Engineer: A lone phenylalanine sits among isoleucines and acidic residues in a helical site on our target, the YtxH domain-containing protein. The binder is a nanobody.

Target sequence: MASIRDLKKNVNDVLGNIIDAVYIVEATSGNKVSKEGEKIIDDAIGTFDELITKINQKKVENRKAHLKEVRDDLEKKATALVEKVNALGE

Starting nanobody: EVQLVESGGGLVKPGGSLRLSCAASGRTSSIRNMAWFRQAPGKEREFVSAIDKYGHTKYADSVKGRFTISRDNAKNSLYLQMNSLRAEDTAVYYCAASEDVGSYELPEGFDYWGQGTLVTVSS

This is the structural model for those sequences.
């Protein structure tokens, strides 16, 4: 249970930092987040919901492997989103 | 550890306007999303509008174009400007807040709730 709570917090922190970064990068571009920035934010929100649903699944065969899959999925999806955020700054 | 208090509800004629306020206190720096939900008698609580800490907004289709959500982070306050009010807008309006970045169209996504303020639209 403690590791599930910690994982949920980490999911929120990682995806929240990505959303924050979109706003920081786009602040030098004007008053509004671009269409590309909006998509990154929406994808981050969707990723949060998906991963929380996976974490909350009951009756999994191997809890440790299931949570490792969630951590791996977070890393992959967050890395892709960060690359998109970096592209906004170019 | 976040407290939310709504105000500004009342009786108004169809076509009229009201402005709702929600004051947040406590550990407000951790709040990411704030929202308005409403509940009419005998119905489930439904999404009205949400706003993130950077001012990005969402609206239910039924209120789009008539309601405007806004947020003053310096005052820790949330507002809902309601224009062109209709009888079907009659409900208790609730302020909600979340520390999570997830979807904000479902009540389950919110950690903190106010007690609600009644809006009655009647001729």
């Amino acid at each position: 249970m403690a590791s599930i709570r910690d994982l949920k917090k980490n999911v929120n922190d990682v995806l929240g930092n990505i959303i924050d970064a979109v706003y920081i990068v786009e602040a030098t571009s004007g008053n509004k987040v671009s269409k590309e920035g909006e998509k990154i934010i929406d994808d981050a929100i969707g990723t949060f919901d998906e991963l929380i649903t996976k974490i909350n699944q009951k009756k999994v065969e191997n809890r440790k492997a299931h949570l490792k899959e969630v951590r791996d999925d977070l890393e992959k999806k967050a890395t892709a989103l960060v690359e998109k955020v970096n592209a906004l700054g170019e | 550890e976040v407290q939310l208090v709504e105000s500004g509800g009342g009786l108004v004629k169809p076509g009229g306007s009201l402005r709702l306020s929600c004051a947040a206190s406590g550990r407000t720096s951790s709040i990411r999303n704030m929202a308005w939900f409403r509940q009419a008698p005998g119905k489930e609580r439904e999404f009205v509008s949400a706003i993130d800490k950077y001012g990005h907004t969402k609206y239910a289709d039924s209120v789009k174009g008539r309601f405007t959500i806004s947020r003053d982070n310096a005052k820790n306050s949330l507002y809902l400007q309601m224009n062109s009010l209709r009888a079907e807008d009659t409900a208790v309006y609730y302020c909600a807040a979340s520390e999570d970045v997830g979807s904000y169209e479902l009540p389950e996504g919110f950690d903190y709730w106010g007690q609600g303020t009644l809006v009655t639209v009647s001729s």

Analyst: Nothing here is measured; both structures and outcomes are computed predictions. Numbering runs sequentially along each chain, without an antibody scheme.

Engineer: The first round is R32K in CDR1. Binder R32 forms a salt bridge with target D20 and lies against target G16, hydrogen bonding to its backbone. Does the variant retain, exceed or fall short of the starting design's binding?

Analyst: It is predicted to fall short, so R32 stays. Lysine loses those contacts and only grazes target N12, although binder K58 and Y104 pick up target D42 and I45, respectively. It probably cannot span G16 and D20 as arginine's broad guanidinium group does.

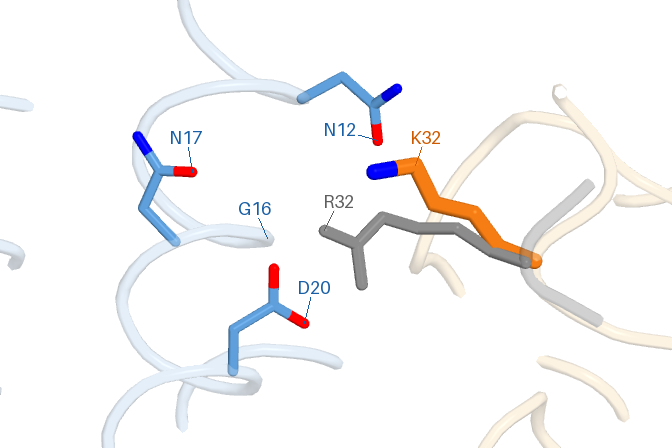
R32K near target N12, G16, N17 and D20, with the old side chain gray, the new one orange and target residues blue. Throughout, dashed lines are the polar contacts of just the one model drawn; the text follows the consensus of the predictions, so the two can differ.

Engineer: In CDR2, binder Y54 rests against target D20 and Y23 and hydrogen bonds to D20. Your verdict on Y54L: tighter, looser or the same?

Analyst: Looser, by prediction. Leucine touches both residues but has no hydroxyl for D20, a likely cause. Binder D52 and H56 settle against target Y23, while the hydrogen bonds from binder R32 to target G16 and binder H56 to target E38 disappear.

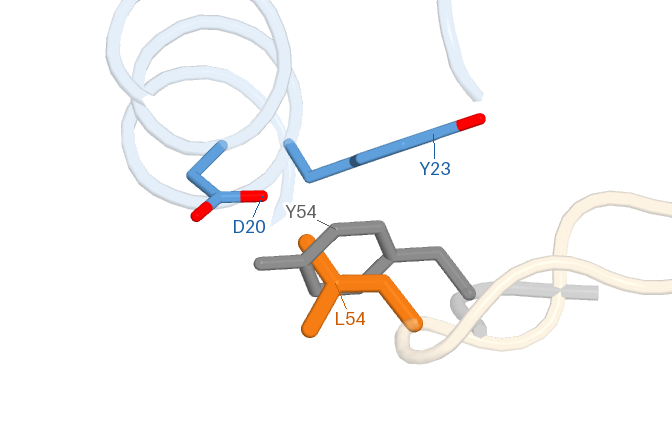
Y54L beside target D20 and Y23.

Engineer: Binder Y104, in CDR3, only brushes target I45. How does binding shift, if at all, with Y104F?

Analyst: Predicted binding hardly shifts. Phenylalanine makes no lasting contact, and the hydroxyl seems to contribute little. A tie leaves the design unchanged, so Y104 stays.

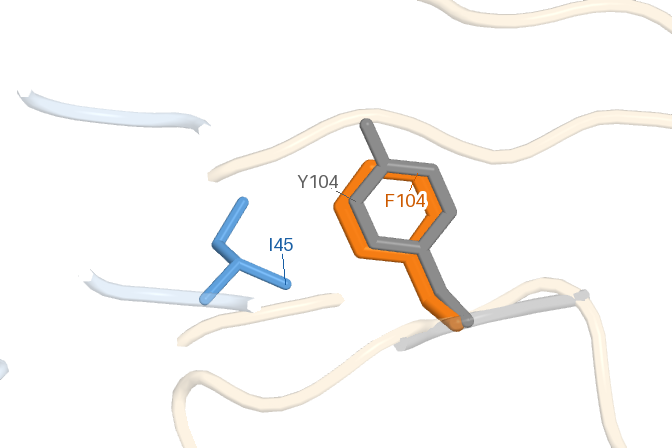
Y104F beside target I45.

Engineer: Binder H56, in CDR2, hydrogen bonds to target E38. Is the effect of H56R on affinity positive, negative or null?

Analyst: Positive in the prediction, making this the best design so far. Arginine forms salt bridges with target E38 and D42 and lies against I41. Its length and positive charge appear to suit this acidic patch.

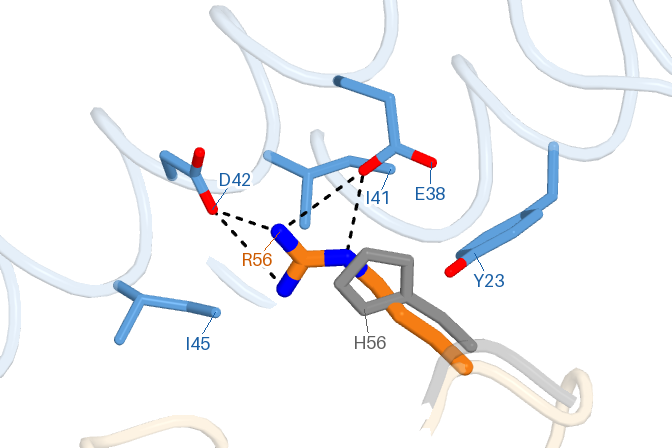
H56R among target Y23, E38, I41, D42 and I45.

Engineer: Binder S103, in CDR3, hydrogen bonds to target D49 through both backbone and side chain. Would you expect S103H to loosen the hold?

Analyst: No, the modelled hold tightens, and H103 is carried forward with R56. Histidine keeps the backbone bond and rests against target D49 and I52. A side chain larger than serine probably covers more of the helix.

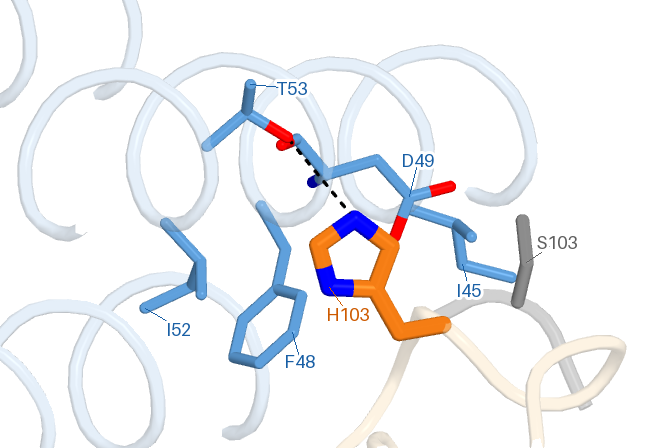
S103H near target I45, F48, D49, I52 and T53.

Engineer: Next door, binder G102 skims target I45, F48 and D49. If G102A were built, would it beat the best design so far?

Analyst: Probably not; it is predicted to fall short. Alanine gains contact with target F48, so the contacts don't explain the loss. The loop may need glycine's small size or backbone freedom.

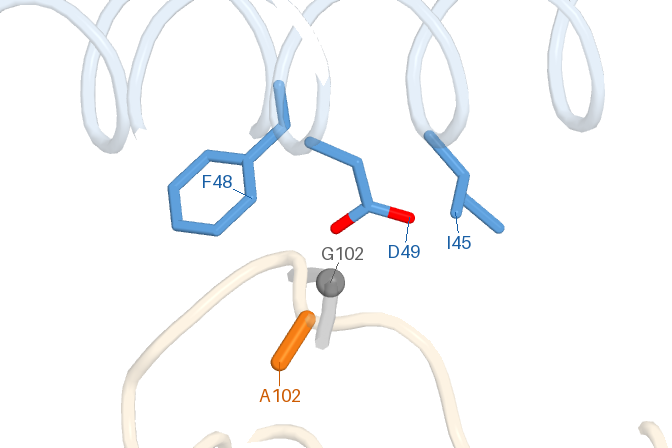
G102A beside target I45, F48 and D49.

Engineer: Binder R56 pairs with target E38 and D42 and touches I41. Does R56Y retain, exceed or fall short of that design's binding?

Analyst: It falls far short in the prediction. Tyrosine touches target E38 and I41 and hydrogen bonds to D42, which also gains a salt bridge from binder K58. These apparently cannot replace a positive charge reaching both acids.

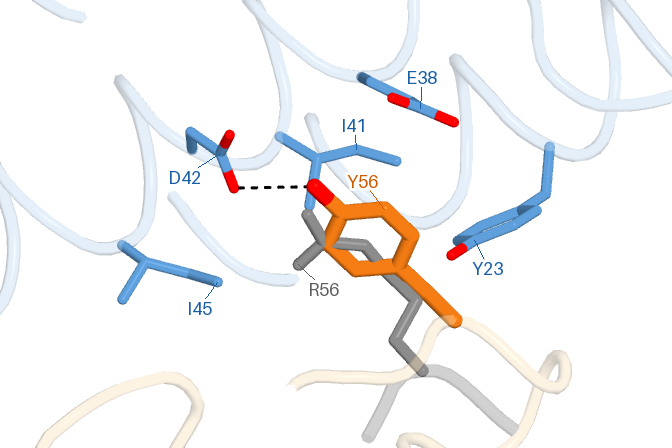
R56Y among target Y23, E38, I41, D42 and I45.

Engineer: Binder R32 still has its contacts with target G16 and its salt bridge to D20. Give a verdict on R32Y: tighter, looser or the same?

Analyst: Tighter, as computed, so Y32 joins R56 and H103 in the best design so far. Tyrosine gives up arginine's contacts and only grazes target I19, while binder Y54 now rests against I19 too. A ring here may improve nonpolar packing nearby, which lysine would not, but the contacts explain this only partly.

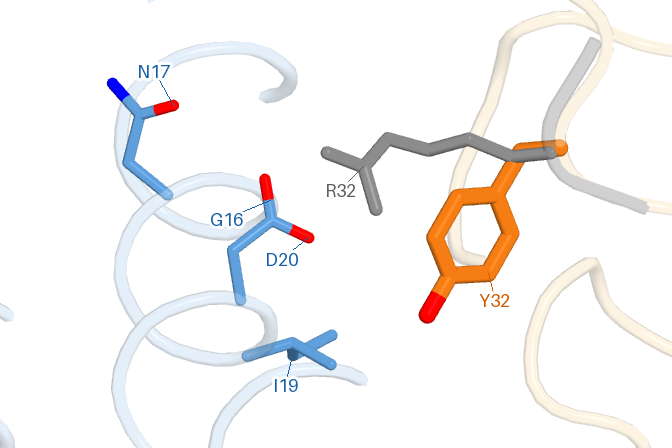
R32Y near target G16, N17, I19 and D20.

Engineer: Binder Y54 now lies against target I19, D20 and Y23, still hydrogen bonding to D20. How does binding shift, if at all, with Y54L in this setting?

Analyst: Predicted binding shifts sharply downward. Leucine keeps only target Y23, and binder K53 loses its salt bridge to target D20. Leucine loses in both settings, suggesting that tyrosine's ring, hydroxyl or both help seat CDR2.

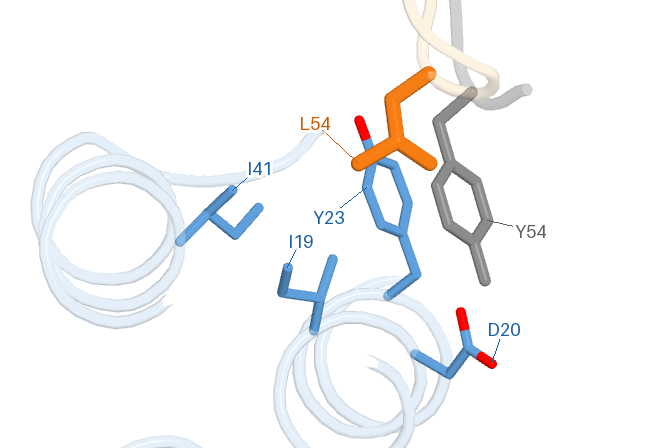
Y54L among target I19, D20, Y23 and I41.

Engineer: In CDR3, binder V101 nestles against target I19 and F48, its backbone hydrogen bonding to N12. Is the effect of V101Y positive, negative or null?

Analyst: Strongly negative for predicted affinity. Tyrosine keeps the backbone bond and target I19, but trades F48 for G16 and D20, hydrogen bonding to the latter. Binder D52 and H103 gain hydrogen bonds, while binder K53, Y54 and E99 lose their respective links to target D20, I19 and N12. The ring is probably too large for valine's niche and disturbs its neighbors.

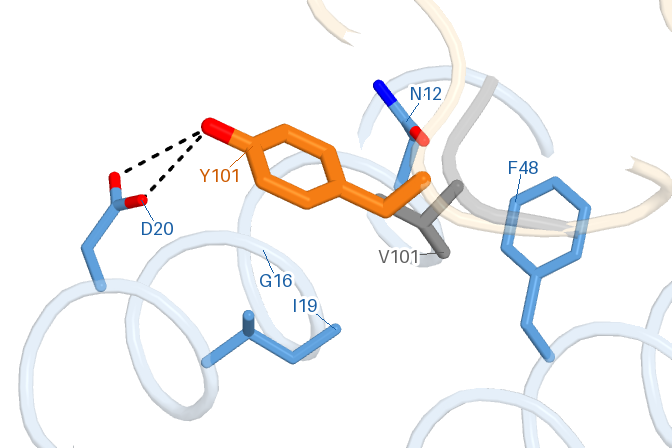
V101Y among target N12, G16, I19, D20 and F48.

Engineer: Binder Y32 makes only glancing contact with target I19. Would you expect Y32F to loosen the hold?

Analyst: No, the predicted hold is about the same, and Y32 stays. Phenylalanine sits against target I19, suggesting that the ring matters more than the hydroxyl.

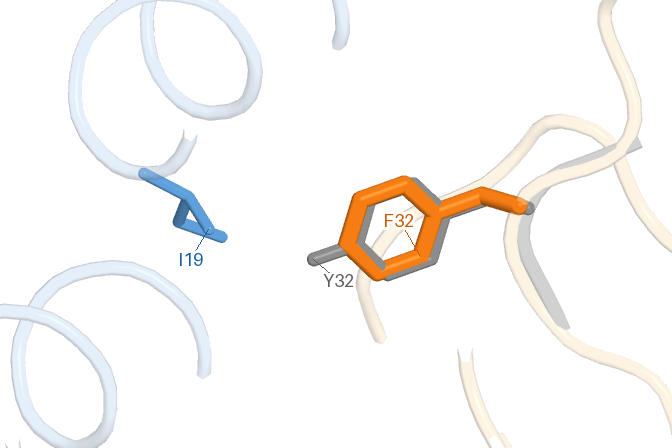
Y32F beside target I19.

Engineer: R56F replaces the binder arginine that bridges target E38 and D42 and touches I41. If built, would it beat the best design so far?

Analyst: Probably not; it is expected to fall far short. Phenylalanine finds no stable contact and the nanobody shifts position. Binder K53 loses target D20, binder Y54 loses target I19, and binder H103 loses its backbone bond to target D49. As with tyrosine, the missing charge is the likely cause.

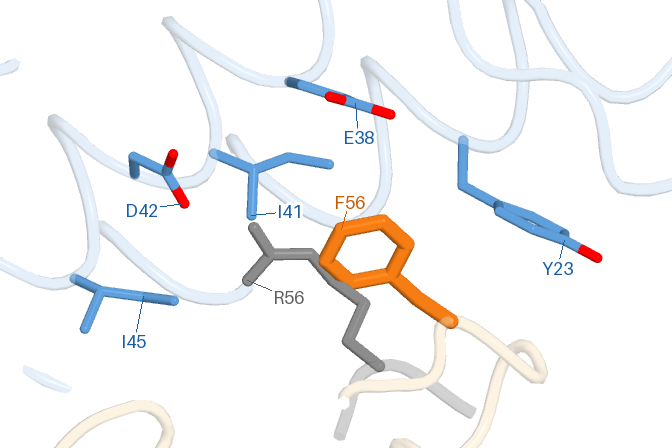
R56F with target Y23, E38, I41, D42 and I45.

Engineer: Binder K53, in CDR2, forms a salt bridge with target D20. Does K53R retain, exceed or fall short of the current binding?

Analyst: It is predicted to retain it, so K53 stays. Arginine makes the same bridge, and either positive side chain seems to serve.

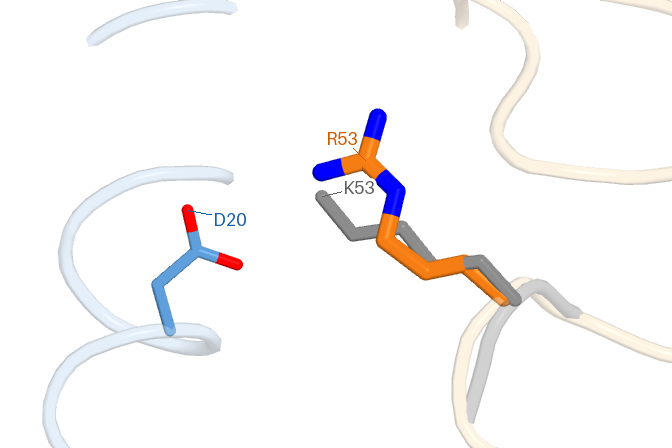
K53R beside target D20.

Engineer: Binder H103 now touches target F48, D49 and I52. Its backbone hydrogen bonds to D49, and its side chain to that residue's backbone. Your verdict on H103F: tighter, looser or the same?

Analyst: About the same, as modelled. Phenylalanine keeps the packing and the bond from its own backbone, so histidine's side-chain hydrogen bond looks dispensable. H103 stays.

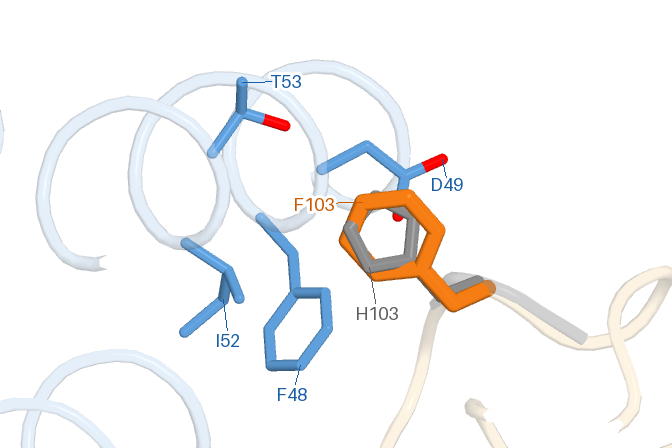
H103F near target F48, D49, I52 and T53.

Engineer: In this design binder Y104 leans on target I45. Can you tell me how binding shifts, if at all, with Y104E?

Analyst: It doesn't shift appreciably in the prediction, and Y104 stays. Glutamate loses that packing and puts a negative charge near target D49. The contacts don't explain why this is tolerated, though the side chain may be exposed to water.

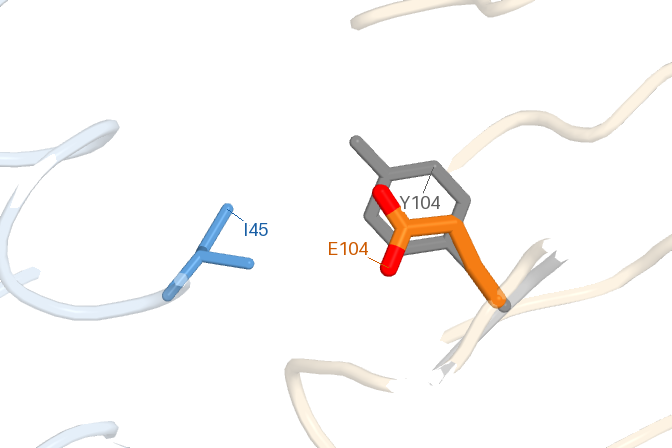
Y104E beside target I45.

Engineer: Back to binder H103, against target F48, D49 and I52 and hydrogen bonded to D49. Is the effect of H103N positive, negative or null?

Analyst: Essentially null for predicted affinity, so H103 remains. Asparagine keeps target F48 and its backbone bond to D49. Neither a ring nor contact with I52 seems required; some packing beyond serine's reach may be enough.

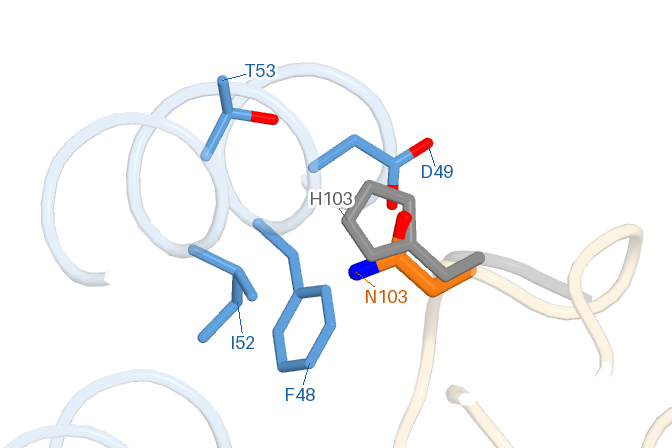
H103N near target F48, D49, I52 and T53.

Engineer: Which design comes out best overall?

Analyst: The one with the substitutions R32Y, H56R and S103H. It is predicted to bind far better than the start, and its interface is modelled with confidence.

Final sequence: EVQLVESGGGLVKPGGSLRLSCAASGRTSSIYNMAWFRQAPGKEREFVSAIDKYGRTKYADSVKGRFTISRDNAKNSLYLQMNSLRAEDTAVYYCAASEDVGHYELPEGFDYWGQGTLVTVSS

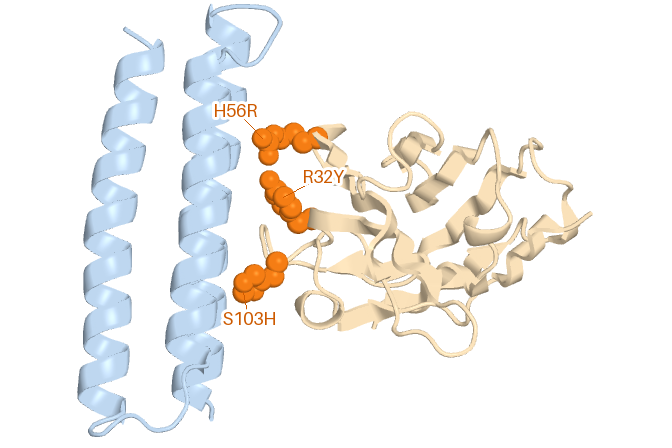
The final complex, with the target pale blue, the binder pale orange and the side chains changed by R32Y, H56R and S103H as orange spheres.

Engineer: What does this target want from a binder?

Analyst: The predictions favor positive charge facing its acids and compact packing around its phenylalanine. In CDR2, that means arginine at 56 for target E38 and D42, lysine or arginine at 53 for target D20, and tyrosine at 54 across target I19, D20 and Y23. In CDR1, they favor tyrosine or phenylalanine at 32, near target I19.

In CDR3, they favor valine at 101 against target I19 and F48, with glycine at 102, while the backbone at 99 and 101 bonds to target N12. Position 103 bonds to target D49 through its backbone and accepts histidine, phenylalanine or asparagine. Position 104 tolerates both substitutions tried.

The largest predicted losses come from an uncharged ring at binder position 56, leucine at 54 and bulky tyrosine at 101. Lysine at 32, alanine at 102 and serine at 103 are also disfavored.